Side-chain changes in a helical minibinder against RuvC

This site asks a binder to cover greasy helical side chains while also satisfying the charged and polar groups around them, which pay a price if they lose water without gaining a partner. The target is the crossover junction endodeoxyribonuclease RuvC from Rhodobacterales, an enzyme that cuts Holliday junctions. All structures and binding changes here come from a computational model's assessment of predicted interfaces, not from measurement.

Target sequence: MQIIGIDPGLRKTGWGIVSVEGNIITHVSNGTLKSSESNDLSQRLLEIFVQLVKVIEDFKPEVAAVENTFINKDAAGALKLGQARAIALLAPAKLNLPVFEYAPNTIKKAVVGVGHADKLQVKTMVQIQLPKAKFDGQDSVDALSIALCHAYQYKNQDKLKRAISKAG

Starting binder sequence: DSEESDEVLARMRALGQLPGILAAGPSDEADELADELVSLLMKAYRAAKEGNEEEMERYIREARRIIRRLVEIMEEEEQ

In silico complex, binder last:
């Protein structure tokens, strides 16, 4: 099963893809999508959307995982993030992928083991778990973290689904 | 690029998955142990990259002690 993780951002949107086979999670690809700061908002959203659709069409992941990031201290920044997040949800939905959302602390807890992990801890732990990954900046690390988080949650759900099926 | 390098990477990958699994609960003690475990795994990884197998193995042994304590805590929380 291939999972795309998406780290939304209006200027930069990170994406990362992992493959899950049994207990083994492997790196597939990662990158950063950019929009032009000189373009109007509608054009910037379109730029991210088109690039994201192309990544999904090229790699054909089966599931999308998106970070549910909220910035409480800056209303303007929270609005821009919300707009970018909407695109990150819309693109996989347009292509009929199931979409899952994760809070930042949930992602860090799943990937590192502590919800307060700093950037170096996240980067190093992601590299340990995905040894062949070559990061394209921090956005790639964060996007791969989101994909890893879903991979670990999927394993837990599979155990529950098997237990429910056996009981029915 | 060597079979030994792939084996080291596979060991580190397996260990790297454990903090999130073992410290998933709300325990403050488990969180503190997870912090220590992450620090040890980062040190082991750095030692491996530097070719210092002796230091890598030392940090892995220390990490395994923390893993055992985390397993004990997780089992107590299930009771």
């Amino acid at each position: 099963m291939q999972i795309i993780g998406i780290d939304p951002g209006l200027r930069k949107t990170g994406w990362g893809i992992v493959s899950v086979e049994g207990n083994i999670i492997t790196h597939v690809s990662n990158g950063t999508l950019k929009s032009s700061e000189s373009n109007d908002l509608s054009q910037r959203l379109l730029e991210i959307f088109v690039q994201l659709v192309k990544v999904i069409e090229d790699f054909k992941p089966e599931v999308a995982a998106v970070e549910n990031t909220f910035i409480n201290k800056d209303a303007a920044g929270a609005l821009k993030l919300g707009q970018a997040r909407a695109i990150a949800l819309l693109a996989p939905a347009k292509l009929n992928l199931p979409v899952f959302e994760y809070a930042p602390n949930t992602i860090k807890k799943a990937v590192v083991g502590v919800g307060h992990a700093d950037k170096l801890q996240v980067k190093t732990m992601v590299q340990i778990q995905l040894p062949k990954a070559k990061f394209d900046g921090q956005d790639s690390v964060d996007a791969l973290s989101i994909a890893l988080c879903h991979a670990y949650q999927y394993k837990n759900q599979d155990k529950l689904k098997r237990a429910i099926s056996k009981a029915g | 690029d060597s079979e030994e390098s792939d084996e080291v990477l596979a060991r580190m990958r397996a260990l790297g998955q454990l903090p999130g699994i073992l410290a998933a609960g709300p325990s403050d003690e488990a969180d503190e142990l997870a912090d220590e475990l992450v620090s040890l795994l980062m040190k082991a990884y750095r030692a491996a990259k530097e070719g210092n197998e002796e230091e890598m193995e030392r940090y892995i042994r220390e990490a395994r002690r923390i893993i055992r304590r985390l397993v004990e805590i997780m089992e107590e929380e299930e009771q």

The 79-residue binder meets the target through its first two helices. Each design is compared with the parent, the best sequence up to that point. All changes are in the binder, and residues numbered above 100 always belong to the target.

Design 1. G25V, D31Q, V38L and Y45L are made together. G25 grazes target K109, D31 forms a salt bridge with that lysine, V38 rests against V112 and M125, and Y45 covers I128. The design underperforms badly in silico. The model cannot place it reliably, so its contacts are unknown. Losing the charge pair or crowding position 38 could each contribute.

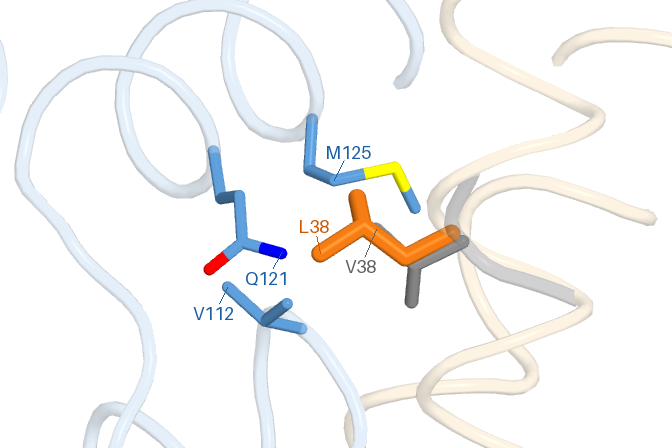
V38L on the parent's pose near target V112, Q121 and M125, with the old side chain gray, the new one orange and target residues blue. These views use one predicted model apiece and draw its polar contacts as dashes; a bond that most other predictions lack is treated as absent in the text.

Design 2. M12Y, Q17H and D35L replace a methionine against target I128, a glutamine against Y152 and an aspartate that touches V114 and hydrogen-bonds to H116. By the model, this binder is far less likely to bind. No dependable pose emerges. Leucine cannot make the aspartate's hydrogen bond, though the two new rings may also fit poorly.

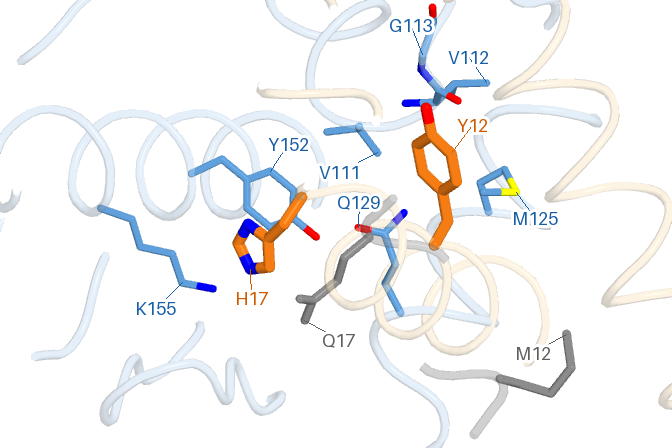
Q17H and M12Y on the parent's pose, with target residues including M125, Q129 and Y152.

Design 3. P19H and A24L alter the first helix, where P19 skims target V112, G113 and M125, and A24 only brushes K109. The pair comes out ahead in the prediction and is carried forward. H19 leans on V112, and L24 reaches A110, Y152 and Q153. The binder shifts: Q17 now hydrogen-bonds to the backbone of target I25 and Q129, while G16 and A23 lose their backbone hydrogen bonds. More buried surface and a better-placed Q17 probably explain the gain, which cannot be divided between the changes.

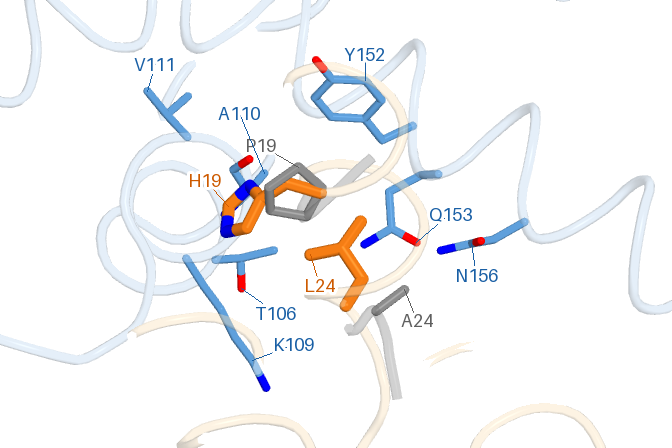
P19H and A24L in superimposed binders, near target K109, A110, Y152 and Q153.

Design 4. The changes are G16N, L24I, M42R and E78Q. G16 lies lightly against target I128, Q129 and Y152, L24 contacts A110, Y152 and Q153, M42 lies across Q121, T124 and M125, and E78 grazes K159 and A163. They are predicted to destabilize the complex severely, and its geometry is uncertain. Plausible causes include a charge on the largely nonpolar patch under position 42 and too little room at 16.

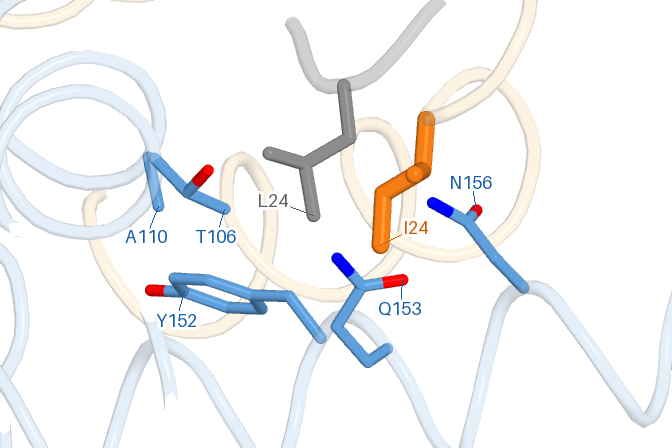
L24I on the parent's pose, beside target A110, Y152 and Q153.

Design 5. A23P accompanies D35E. A23 just reaches target K109, while D35 sits against G113 and V114 and hydrogen-bonds to the backbone of V114 and G115. The design falls far behind in the prediction, with no trustworthy pose. Proline may distort the helix, and glutamate's extra methylene may push the carboxylate past its backbone partners.

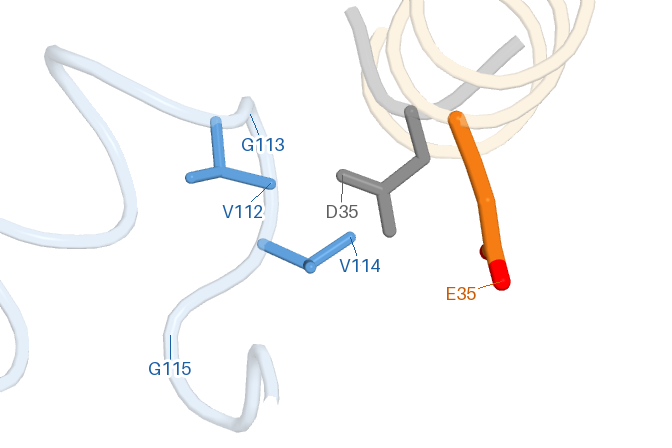
D35E beside target V112, G113, V114 and G115.

Design 6. R13Q, A34S, S39D and R46E are combined. R13 touches target P131, and the other three have no lasting contact. This design outperforms the parent in silico and replaces it. Q13 nestles against target I24, Q129 and P131 and hydrogen-bonds to the backbone of target I25 and Q129. D39 hydrogen-bonds to H116, which D35 and V38 now also touch. S34 merely brushes G113, and E46 stays clear. The new hydrogen bonds are the likeliest source of the gain, since an amide suits exposed backbone and a carboxylate suits histidine.

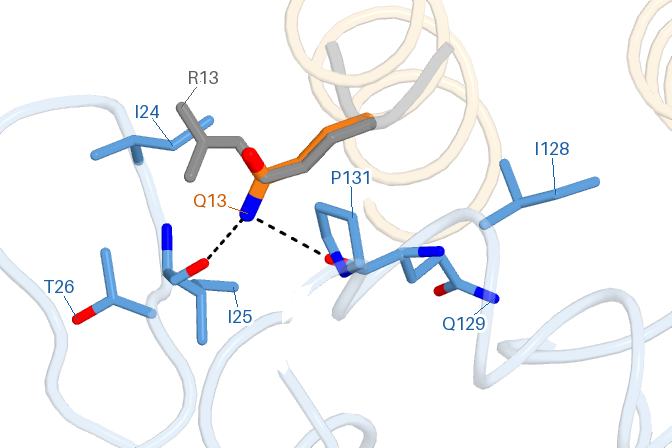
R13Q near target I24, I25, Q129 and P131.

Design 7. Q13R, L18Y, A23W and L24H act on the first helix. Q13 bonds to the backbone of target I25 and Q129, L18 has no regular partner, A23 skims K109, and L24 contacts A110, Y152 and Q153. The changes are expected to reduce affinity sharply. R13 touches Q129 and P131 without the hydrogen bonds, and neither H24 nor Y18 holds a contact. W23 lies against K109, but the backbone of binder G25 loses its bond to that lysine. The losses at 13 and 24 probably outweigh anything the tryptophan adds.

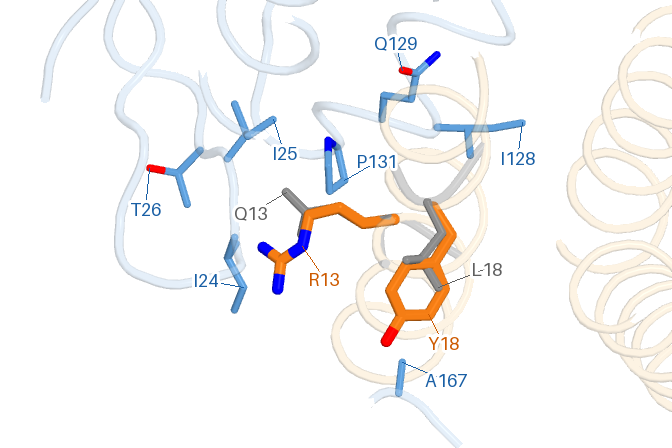
Q13R and L18Y, with target residues including I24, I25, Q129 and P131.

Design 8. This design carries I21L, L24M, D35A and R64K. I21 touches target Y152 and K155, L24 touches A110, Y152 and Q153, D35 bonds to the V114 and G115 backbone, and R64 has no persistent contact. The model rates binding as much less likely. L21 and M24 keep their predecessors' partners, L21 adds a backbone hydrogen bond to N156, and K64 remains free. A35, however, only grazes G113 and V114, and D31 and V38 lose touch with the same target loop. The missing carboxylate is the leading suspect.

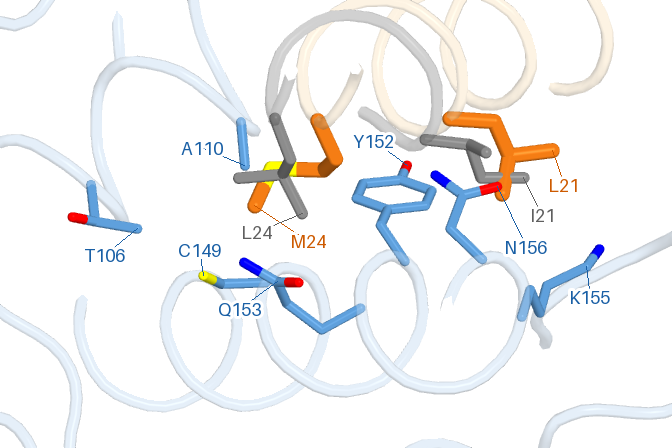
L24M and I21L near target A110, Y152, Q153, K155 and N156.

Design 9. I21N, P26L and V38A come together. I21 rests on target Y152 and K155, P26 is a loop residue without a stable contact, and V38 meets V112, H116 and M125. The set is predicted to stabilize the complex and becomes the parent. N21 keeps Y152, A38 keeps M125, and L26 brushes K109. Elsewhere, H19 reaches M125, A23 settles against K109, and D28 forms a salt bridge with it, although G25 loses its bond there. A smaller residue at 38 or a freer loop may let the helices seat better.

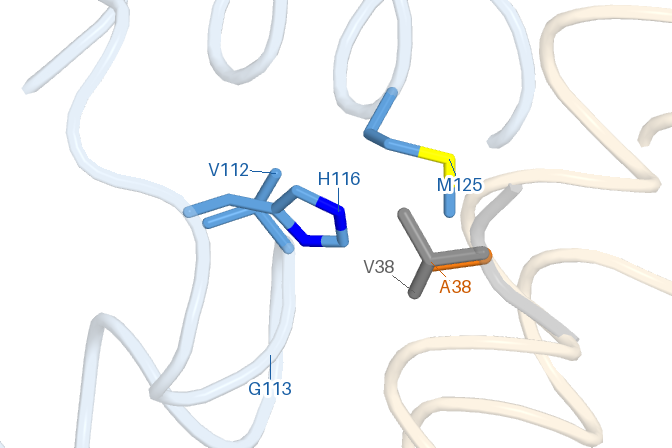
V38A facing target V112, G113, H116 and M125.

Design 10. The changes are G16S, D31L, L41I and R68E. G16 skims target I128, Q129 and Y152, D31 pairs with K109 and touches V114, L41 meets M125, and R68 has no regular partner. The design underperforms in silico. S16 contacts I128 and Q129, I41 contacts M125 and I128, and E68 stays free. L31 still touches K109 and V114, but neither it nor D28 forms a salt bridge, and H19 and A38 leave M125. The added packing apparently cannot repay the loss of charge pairing.

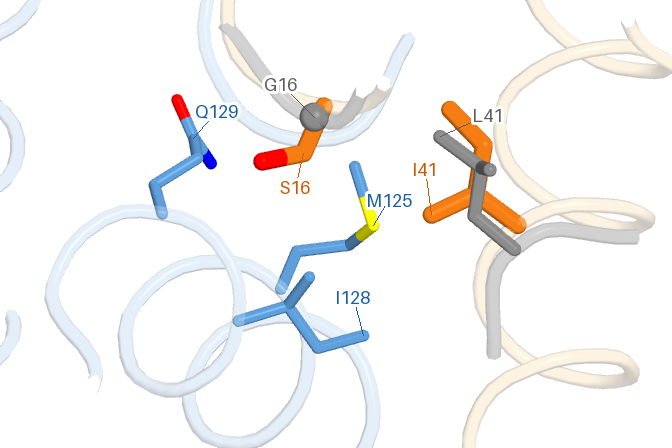
G16S and L41I beside target M125, I128 and Q129.

Design 11. L18S, D35E, D39R and M74D are introduced. D35 bonds to the backbone of target V114 and G115, D39 bonds to H116, and neither L18 nor M74 holds a contact. The design comes out behind in the prediction. E35 touches V114 without hydrogen bonding, and R39 and S18 find no partner. D74 gains a salt bridge with K159, which seems too little to offset the bonds lost along the target loop.

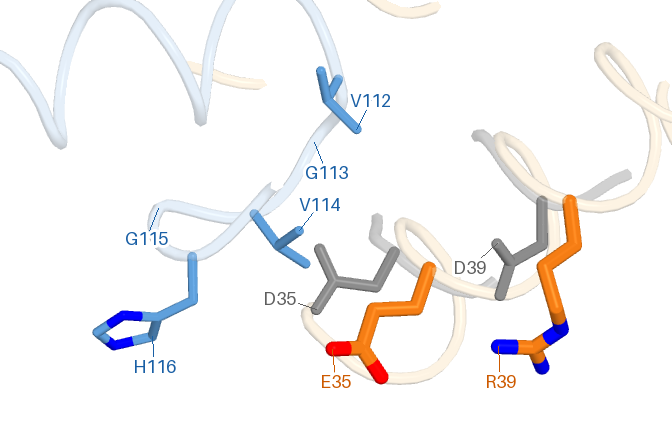
D35E and D39R along the target segment from V112 to H116.

Design 12. D35E is paired with Y45I. Besides its bonds to the target backbone, D35 touches G113 and H116, while Y45 spans T124 and I128. A large reduction in affinity is expected. E35 retains only V114, I45 retains only I128, and D39 loses its bond to H116. Glutamate again appears too long for this loop, and the smaller side chain at 45 may compound the loss.

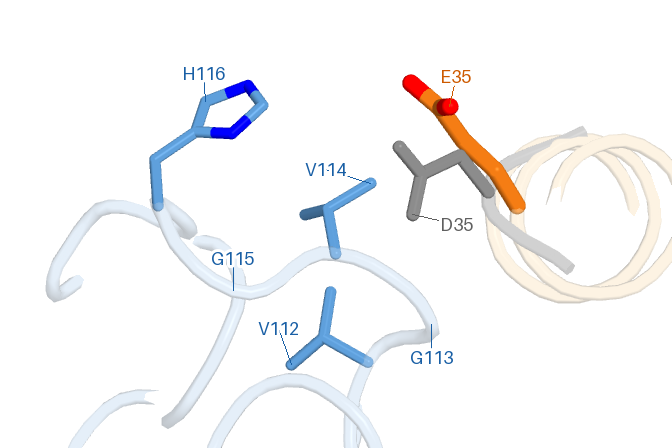
D35E next to target G113, V114, G115 and H116.

Design 13. D6R, M42I and E57R replace two acids without lasting contacts and a methionine that meets target H116, Q121, T124 and M125. The design is about level with the parent in silico and is not kept. Both arginines stay off the target, and I42 keeps every partner but H116. Another hydrophobic side chain seems able to serve here.

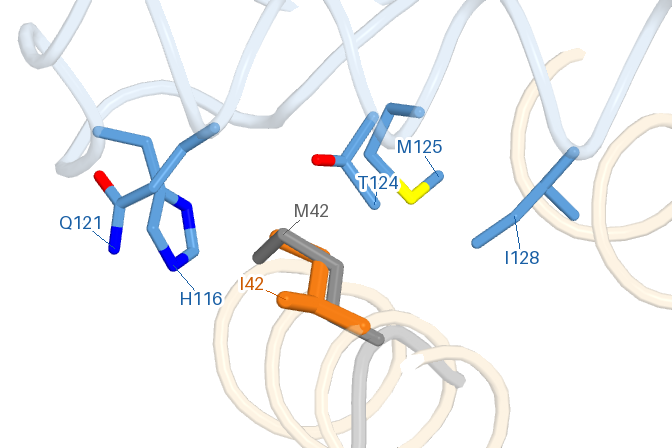
M42I near target H116, Q121, T124 and M125.

Design 14. A14I, Q17Y, L18P and E78K are made together. Only Q17 consistently engages the target, touching its I24, I25, Q129 and Y152 and bonding to the backbone of I25 and Q129. By the model, binding becomes far less likely, and no reliable arrangement is found. Tyrosine probably cannot reproduce the amide's bonds, and proline at 18 may break the helix.

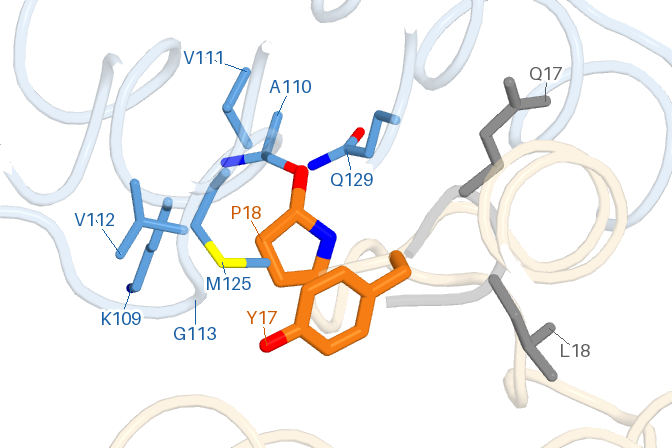
Q17Y and L18P on the parent's pose, with target residues including V112, M125 and Q129.

Design 15. L37F joins M42I. L37 has no sustained contact, and M42 meets target H116, Q121, T124 and M125. Predicted affinity is essentially unchanged, and the parent stays. F37 does not engage the target, and I42 again gives up only H116. L41 gains I128 as M12 loses it, and other small shifts appear to cancel.

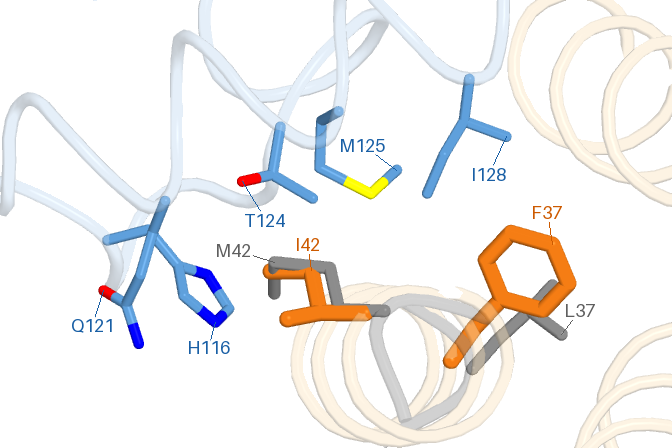
M42I and L37F, with target Q121, T124, M125 and I128.

The best sequence overall is design 9, which carries R13Q, P19H, I21N, A24L, P26L, A34S, V38A, S39D and R46E. It far outperforms the starting binder in silico, with a confidently predicted interface.

Final binder sequence: DSEESDEVLARMQALGQLHGNLALGLSDEADELSDELADLLMKAYEAAKEGNEEEMERYIREARRIIRRLVEIMEEEEQ

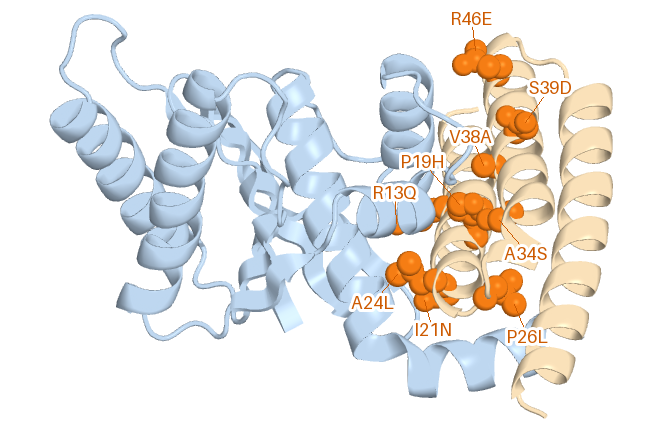
The final complex, with the target pale blue, the binder pale orange and side chains that differ from the start as orange spheres.

The predictions favor polar anchors around a modest hydrophobic center, although no change was tested alone. Glutamines at binder positions 13 and 17 suit the exposed backbone of target I25 and Q129. Aspartate at 35 fits the V114 and G115 backbone, aspartate at 39 pairs with H116, and acids at 28 and 31 answer K109. Between these anchors, the model favors leucine at 24 against target A110, Y152 and Q153, and M12, H19, a small residue at 38, L41, methionine or isoleucine at 42, and Y45 over the surface formed by target V112, T124, M125 and I128. It disfavors designs that lengthen or neutralize D35, remove the charge at 31, replace either glutamine, shrink Y45, enlarge G16, put arginine at 39 or 42, or add proline to the first helix.